# Antibody Fv design against an HPr family phosphocarrier protein

The target was an HPr family phosphocarrier protein from Bacillaceae.

Target sequence: MKRVSKEVTVNIREEQTITELSAGLQPYQADVYIEKMSRGSHMKVNVKSFLGLVTIHLENGDSITISAEGEDAEEALEMTARFFEV

Starting Fv, with the heavy chain (HC) and light chain (LC) each numbered sequentially: VH: EVQLVESGGGLVQPGRSLRLSCTASGFTFSNADMSWVRQAPGKGLEWVAEIENKKNEYHTEYAESVKGRFTISRDDSKSIVYLQMNSLRTEDTALYYCTRLEVAPDPVTGRLYLGLDVWGKGTTVTVSS VL: DIQMTQSPSSVSASVGDRVTITCRASQSVRSELNWYQQKPGKAPKLLIYAASSLQSGVPSRFSGSGSGTDFTLTISSLQPEDFASYFCQQLRAIPFTFGGGTKVEME

Here is the predicted structure of the unmutated complex.
Amino acid sequence: MKRVSKEVTVNIREEQTITELSAGLQPYQADVYIEKMSRGSHMKVNVKSFLGLVTIHLENGDSITISAEGEDAEEALEMTARFFEV
Amino acid sequence: EVQLVESGGGLVQPGRSLRLSCTASGFTFSNADMSWVRQAPGKGLEWVAEIENKKNEYHTEYAESVKGRFTISRDDSKSIVYLQMNSLRTEDTALYYCTRLEVAPDPVTGRLYLGLDVWGKGTTVTVSS
Amino acid sequence: DIQMTQSPSSVSASVGDRVTITCRASQSVRSELNWYQQKPGKAPKLLIYAASSLQSGVPSRFSGSGSGTDFTLTISSLQPEDFASYFCQQLRAIPFTFGGGTKVEME
Repeated sequence: MKRVSKEVTVNIREEQTITELSAGLQPYQADVYIEKMSRGSHMKVNVKSFLGLVTIHLENGDSITISAEGEDAEEALEMTARFFEV
Repeated sequence: EVQLVESGGGLVQPGRSLRLSCTASGFTFSNADMSWVRQAPGKGLEWVAEIENKKNEYHTEYAESVKGRFTISRDDSKSIVYLQMNSLRTEDTALYYCTRLEVAPDPVTGRLYLGLDVWGKGTTVTVSS
Repeated sequence: DIQMTQSPSSVSASVGDRVTITCRASQSVRSELNWYQQKPGKAPKLLIYAASSLQSGVPSRFSGSGSGTDFTLTISSLQPEDFASYFCQQLRAIPFTFGGGTKVEME
């Protein structure tokens, strides 16, 4: 099973929605996770989960780890990382 | 016709338990995310709980006011969503609505947004000594 | 929690009037704000999602605008069936909080 990861600084533009990210990943076989430390708590959510993404409460400037696991993990990771680019 | 029908409301004493049911029809229930929203008499709306579909492993979230006391669950084979309400308090008195959380595209931009697009008629819970 | 402040709490209006309802969020919800209509004794009905997009079957006299923290629902020419309560809801963060509601009443 291929596993890849990347650290990213969150940057979500005004015209973007977190729902778009989750929906865009649905066609991929791989699972993609976002991990964030928040006030001493470690949070990890599957990006395909709309509620998971809302709950982790990403804010611009947050440092997160994106990880992906599956046969198309590299493509899924890159799509997720690109969502956060300026 | 898309329908949600709630049941299981009633009059109960504080500290007791009650289980609400919501029966869905007219859509593929197993693909849907489901919510409970309540409305106290003469008051506004309060989101209570959410449960995602099987693809997202039935992930659940709760309002802080009910966390630890209420449990949302579902049975996809029967197309039913439940709300188990334990340790009921008088402030839990409300009309409880079952709703569907749906993803909808903005027709101009194509961007995706969330909405509570289907509502049942509600079931009344009264918590009183 | 994101607080949603709705104003006015009520408005008296006549058929044909232009009605404007506002909703302010305590922090940015971007465009992740919905409007619902609730007639007496009925369940709420989704009118507008994404701040400005009309739900299917909603008459074009309804419009929504705004982004960030300040949002407006406008009924361009009030009809008899529009006397109801209206609620905003943000879906940016859990809990998905609603505004306190605006009751539109016949004058």

All structures and binding outcomes here were predicted by computation, and none was measured.

## CDR-L3 and CDR-H3 at the target's helices

Candidate 1 made the change LC F96Y in CDR-L3, where the phenylalanine rested against target Leu51 and Val54. Predicted binding was weaker than for the starting design, which was kept. No reliable pose emerged, so it is only a guess that the added hydroxyl suited this nonpolar patch poorly.

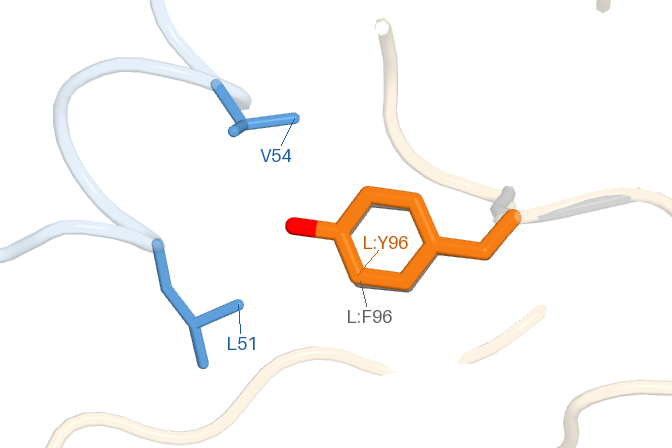
LC F96Y, overlaid on the earlier design's pose near target Leu51 and Val54, with the old side chain gray, the new one orange and target residues blue. In every panel, a dashed line is a polar contact in that particular model; the text goes by what most predictions agree on, which may be fewer bonds.

Candidate 2 introduced HC L114N in CDR-H3, replacing a leucine that only grazed target Thr19. Predicted affinity was much higher, and this became the best design so far. The asparagine packed against Thr19 and hydrogen-bonded to it, suggesting that the threonine favored a polar partner. Other contacts shifted too: LC Ser31 and LC Glu32 gained hydrogen bonds to the target backbone at Glu14 and Ile18, respectively, while HC Glu61 lost its bond to target Thr55.

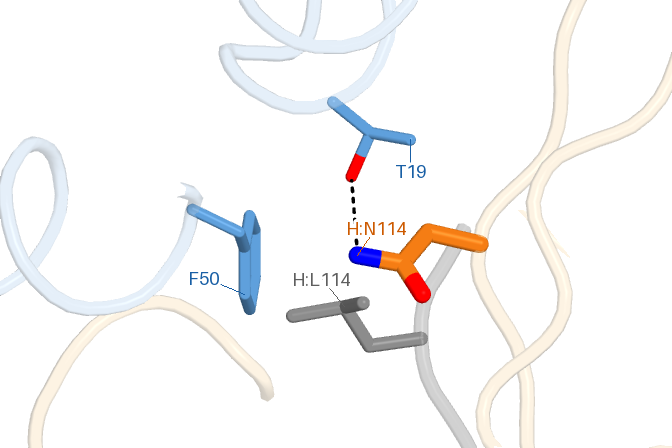
HC L114N beside target Thr19 and Phe50.

## The light chain and CDR-H3 around target Thr17

Candidate 3 combined HC E50V, LC E32Y and LC R92Q. HC Glu50 in CDR-H2 had touched target Leu51, LC Glu32 in CDR-L1 had met target Thr17 and the Ile18 backbone, and LC Arg92 in CDR-L3 had hydrogen-bonded to target His57 and the Leu58 backbone. By the score, it was inferior to the best design so far. The valine and tyrosine preserved their predecessors' contacts, but the shorter glutamine lost the arginine's hydrogen bonds. Any of the three changes could have contributed.

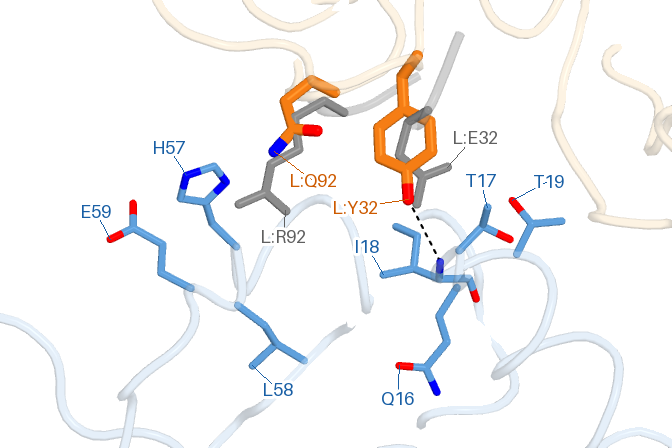
LC E32Y and LC R92Q near target Thr17, Ile18, His57 and Leu58.

Candidate 4 made LC E32A alone, trimming the glutamate that lay against target Thr17 and bonded to the Ile18 backbone. The change was predicted to weaken binding. Alanine held no lasting contact with the target, probably because it is short and has no polar group.

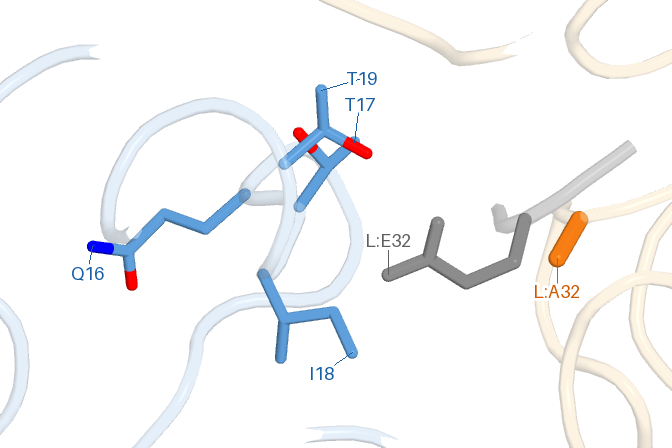
LC E32A facing target Gln16 through Thr19.

Candidate 5 carried HC Y113F in CDR-H3 with LC L91F and LC I94S in CDR-L3. The tyrosine had brushed target Thr19, while the leucine and isoleucine had packed against target Phe50 and Val54, respectively. Predicted binding was far weaker. The complex could not be modelled reliably, leaving crowding by LC Phe91 and lost hydrophobic contact at LC Ser94 as conjectures.

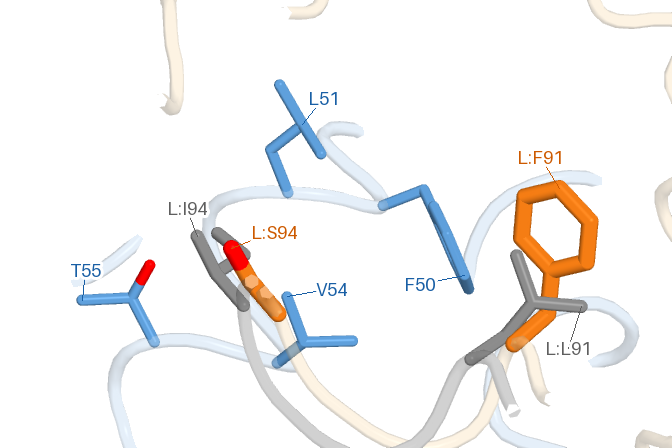
LC L91F and LC I94S with target Phe50, Leu51, Val54 and Thr55.

Candidate 6 brought together HC N56T in CDR-H2 and HC R111H and HC N114W in CDR-H3. HC Asn56 had bonded to the backbone of target Lys48 and touched Ser49, HC Arg111 had formed a salt bridge with target Glu20, and HC Asn114 had bonded to target Thr19. Predicted affinity was lower. Threonine and tryptophan packed against the target without those hydrogen bonds, and histidine traded the salt bridge for hydrogen bonds to target Glu20 and the Glu15 backbone. Light-chain bonds to the target backbone also disappeared, so lost polar pairing was a plausible cause.

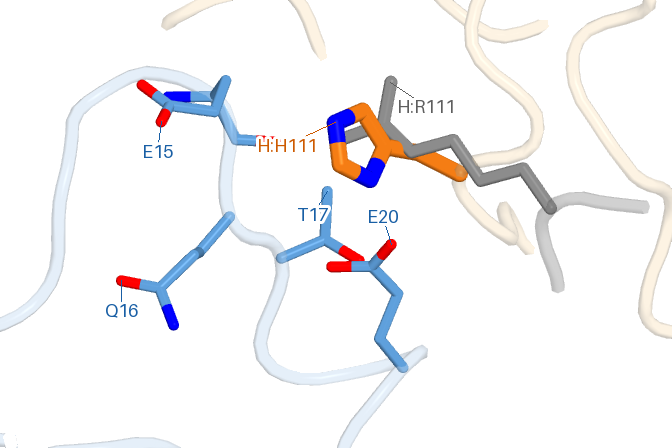
HC R111H near target Glu15, Gln16, Thr17 and Glu20.

In candidate 7, the changes were LC R30W, LC E32Y and LC A93L. LC Arg30 in CDR-L1 had contacted target Ile12, Glu14 and the Arg13 backbone, LC Glu32 had engaged target Thr17 and Ile18, and LC Ala93 in CDR-L3 had scarcely reached target Val54. This set was far inferior by the score. No dependable pose was available to explain why, although three bulky replacements may have crowded the interface.

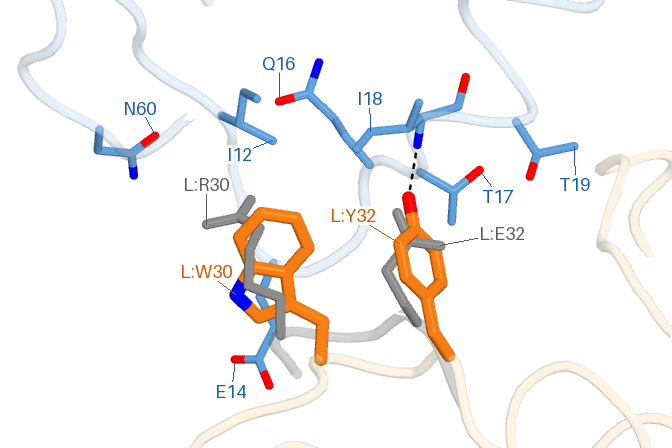
LC R30W and LC E32Y near target Ile12, Glu14, Thr17 and Ile18.

Candidate 8 isolated LC E32Y, again replacing the glutamate at target Thr17 and Ile18. It was predicted to weaken binding greatly. Tyrosine kept the backbone hydrogen bond and added packing against Ile18, though neighboring LC Ser31 lost its bond to target Glu14. Together with the alanine result, this suggested that glutamate's shape or charge mattered. The contacts did not explain why the drop was larger than in candidate 3, which also contained this change.

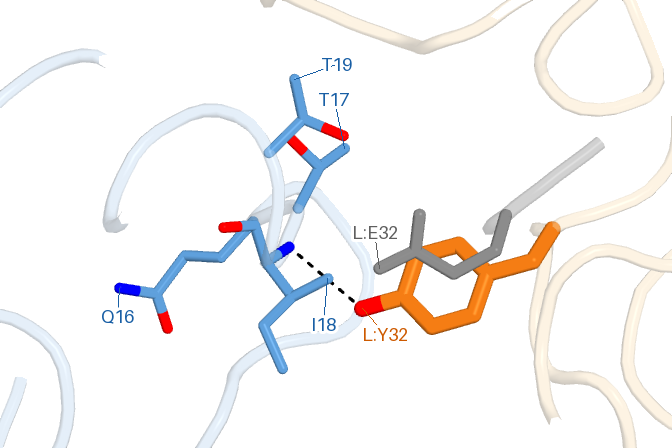
LC E32Y alongside target Gln16 through Thr19.

## CDR-H2, CDR-H3 and their neighbors

Candidate 9 made HC N56S, shortening the asparagine that bonded to the target's Lys48 backbone and touched Ser49. Predicted binding was stronger, and the change joined HC L114N in the best design so far. Serine retained those contacts and added a hydrogen bond to target Gln26, which HC Asn53 and HC Lys55 now engaged as well. The small, unbranched side chain may have let CDR-H2 settle closer to the target.

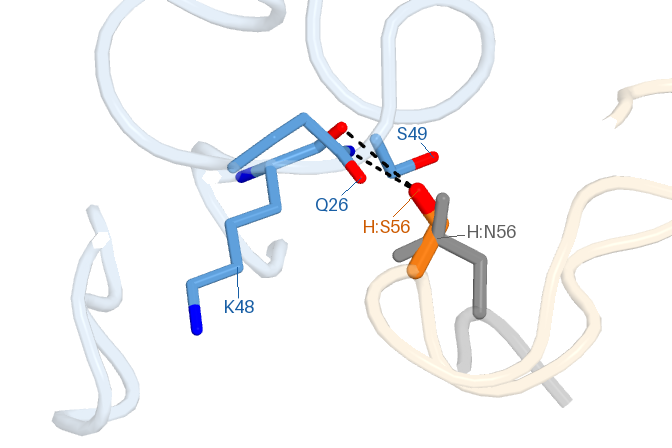
HC N56S among target Gln26, Lys48 and Ser49.

Candidate 10 applied HC Y113S, HC N114V and LC I94V. In the updated design, the tyrosine lay against target Thr17, the asparagine bonded to target Thr19 and touched Phe50, and the isoleucine covered target Leu51 and Val54. Predicted affinity came out lower. HC Val114 packed without a hydrogen bond, while the smaller HC Ser113 and LC Val94 made only glancing contact. This fitted a preference for a polar partner at target Thr19, though reduced packing could also have been responsible.

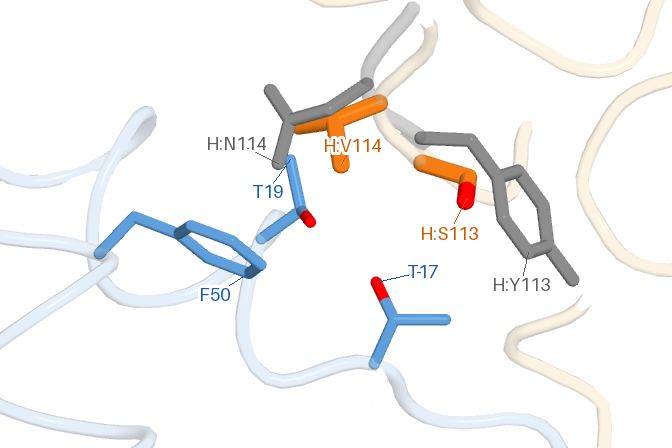
HC N114V and HC Y113S with target Thr17, Thr19 and Phe50.

Candidate 11 comprised HC N53Q, HC R111H and LC R30E. HC Asn53 had bonded to target Gln26, HC Arg111 had formed salt bridges with target Glu15 and Glu20, and LC Arg30 had skimmed target Arg13, Glu14 and Gln16. The combination was inferior by the score. Glutamine lost the Gln26 bond, glutamate found no stable contact, and histidine again made hydrogen bonds but no salt bridge. A mostly neutral histidine probably suited the acidic patch less well, but that change was never tested alone.

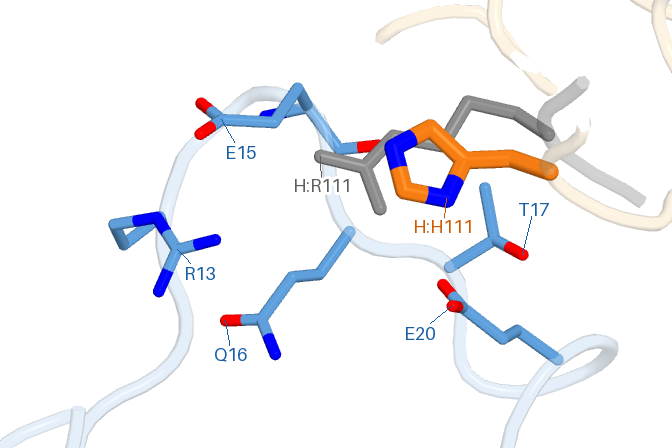
HC R111H with target Arg13, Glu15 and Glu20.

Candidate 12 made HC K55A in CDR-H2, where the lysine leaned on target Gln26 and bonded to its backbone. Predicted binding was essentially unchanged, and the lysine stayed. Alanine made only faint contacts, while HC Glu57 gained a hydrogen bond to target Asn46. Either the lysine contributed little or such adjustments offset its loss.

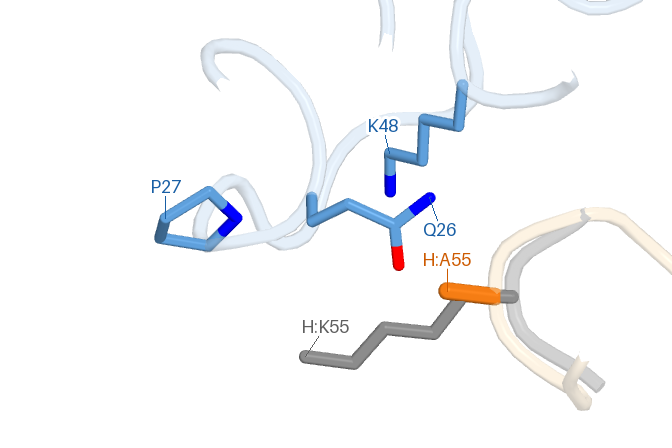
HC K55A near target Gln26, Pro27 and Lys48.

Candidate 13 introduced HC L112H in CDR-H3. The leucine had packed against target Thr19 and Glu20, with its backbone hydrogen-bonded to target Thr17 and Glu20. Predicted affinity was lower. Histidine touched target Ala23 instead and the backbone bonds were gone, suggesting that leucine helped hold the loop in position.

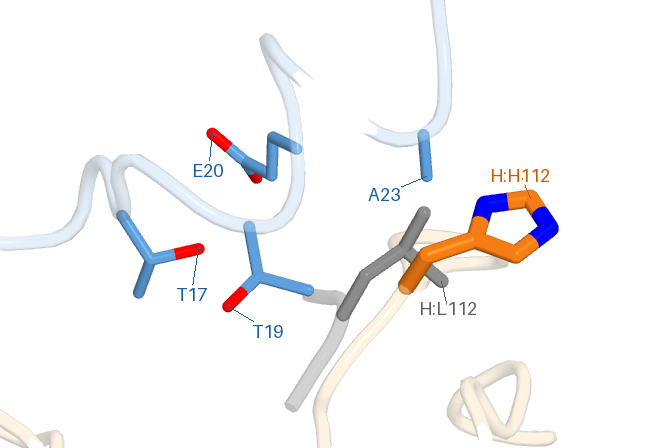
HC L112H beside target Thr17, Thr19, Glu20 and Ala23.

Candidate 14 tested HC E50I, replacing the glutamate that rested against target Leu51. This was predicted to weaken binding. Isoleucine still touched Leu51, but LC Ile94 lost contact with that residue, as did LC Phe96 with target Phe50. A beta-branched side chain may have fitted poorly here despite its hydrophobic neighbor, a reading also compatible with the valine in candidate 3.

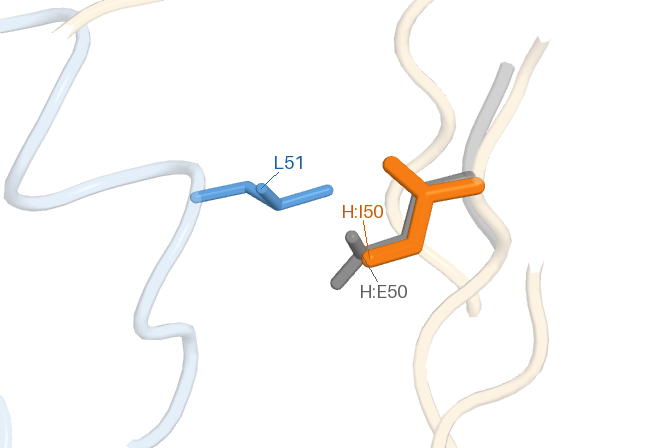
HC E50I next to target Leu51.

Candidate 15 combined HC E57S in CDR-H2, HC L101R in CDR-H3 and LC L91M. The glutamate had hydrogen-bonded to target Tyr33 and touched Asn46, but sat near the target's similarly charged Asp31. HC Leu101 had packed against target Phe50, which LC Leu91 only brushed. The candidate was superior by the score, and all three changes were kept. Serine and the HC Lys55 backbone bonded to target Asn46, while arginine and methionine met Phe50 much as the leucines had. Relief of charge repulsion may have helped, but no change could be credited individually.

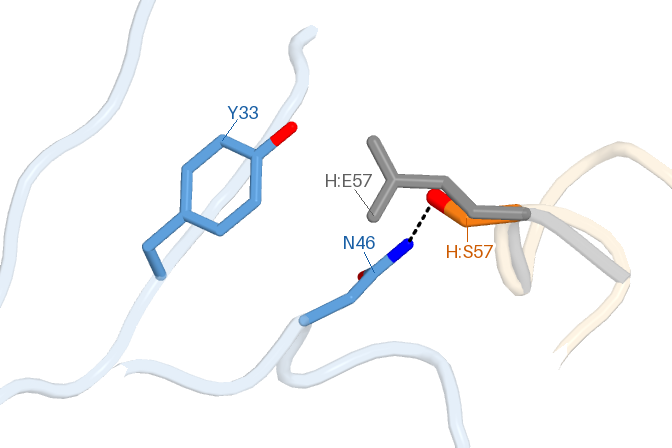
HC E57S near target Tyr33 and Asn46.

## The interface as a whole

Candidate 15 was the best design overall, carrying HC N56S, HC E57S, HC L101R, HC L114N and LC L91M. Its interface was modelled with confidence, and its predicted binding was far stronger than that of the starting Fv.

Final sequence: VH: EVQLVESGGGLVQPGRSLRLSCTASGFTFSNADMSWVRQAPGKGLEWVAEIENKKSSYHTEYAESVKGRFTISRDDSKSIVYLQMNSLRTEDTALYYCTRREVAPDPVTGRLYNGLDVWGKGTTVTVSS VL: DIQMTQSPSSVSASVGDRVTITCRASQSVRSELNWYQQKPGKAPKLLIYAASSLQSGVPSRFSGSGSGTDFTLTISSLQPEDFASYFCQQMRAIPFTFGGGTKVEME

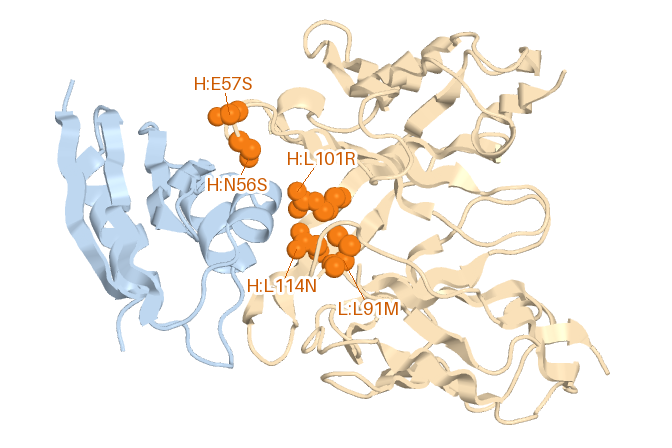
The final complex, with the target pale blue, the binder pale orange and side chains that differ from the start as orange spheres.

Along target Glu15 to Glu20, the predictions favored a hydrogen-bonding asparagine at HC 114 opposite Thr19, a leucine at HC 112, and a glutamate at LC 32. Less certainly, they favored a positive charge at HC 111 beside the target's glutamates.

Around target Phe50, Leu51 and Val54, the preferred models used the nonpolar LC Ile94 and LC Phe96, while keeping HC Glu50. HC Glu52, never varied, hydrogen-bonded to target Ser49 and the adjoining backbone. Near target Gln26, Asn46 and Lys48, small polar side chains were favored, with direct evidence for HC Ser56 and shared evidence for HC Ser57. The HC Lys55 side chain appeared dispensable.

The predictions argued against alanine or tyrosine at LC 32, tyrosine at LC 96, histidine at HC 112 and isoleucine at HC 50. Overall, they favored compact, well-placed hydrogen-bonding groups around an intact hydrophobic patch over added aromatic bulk.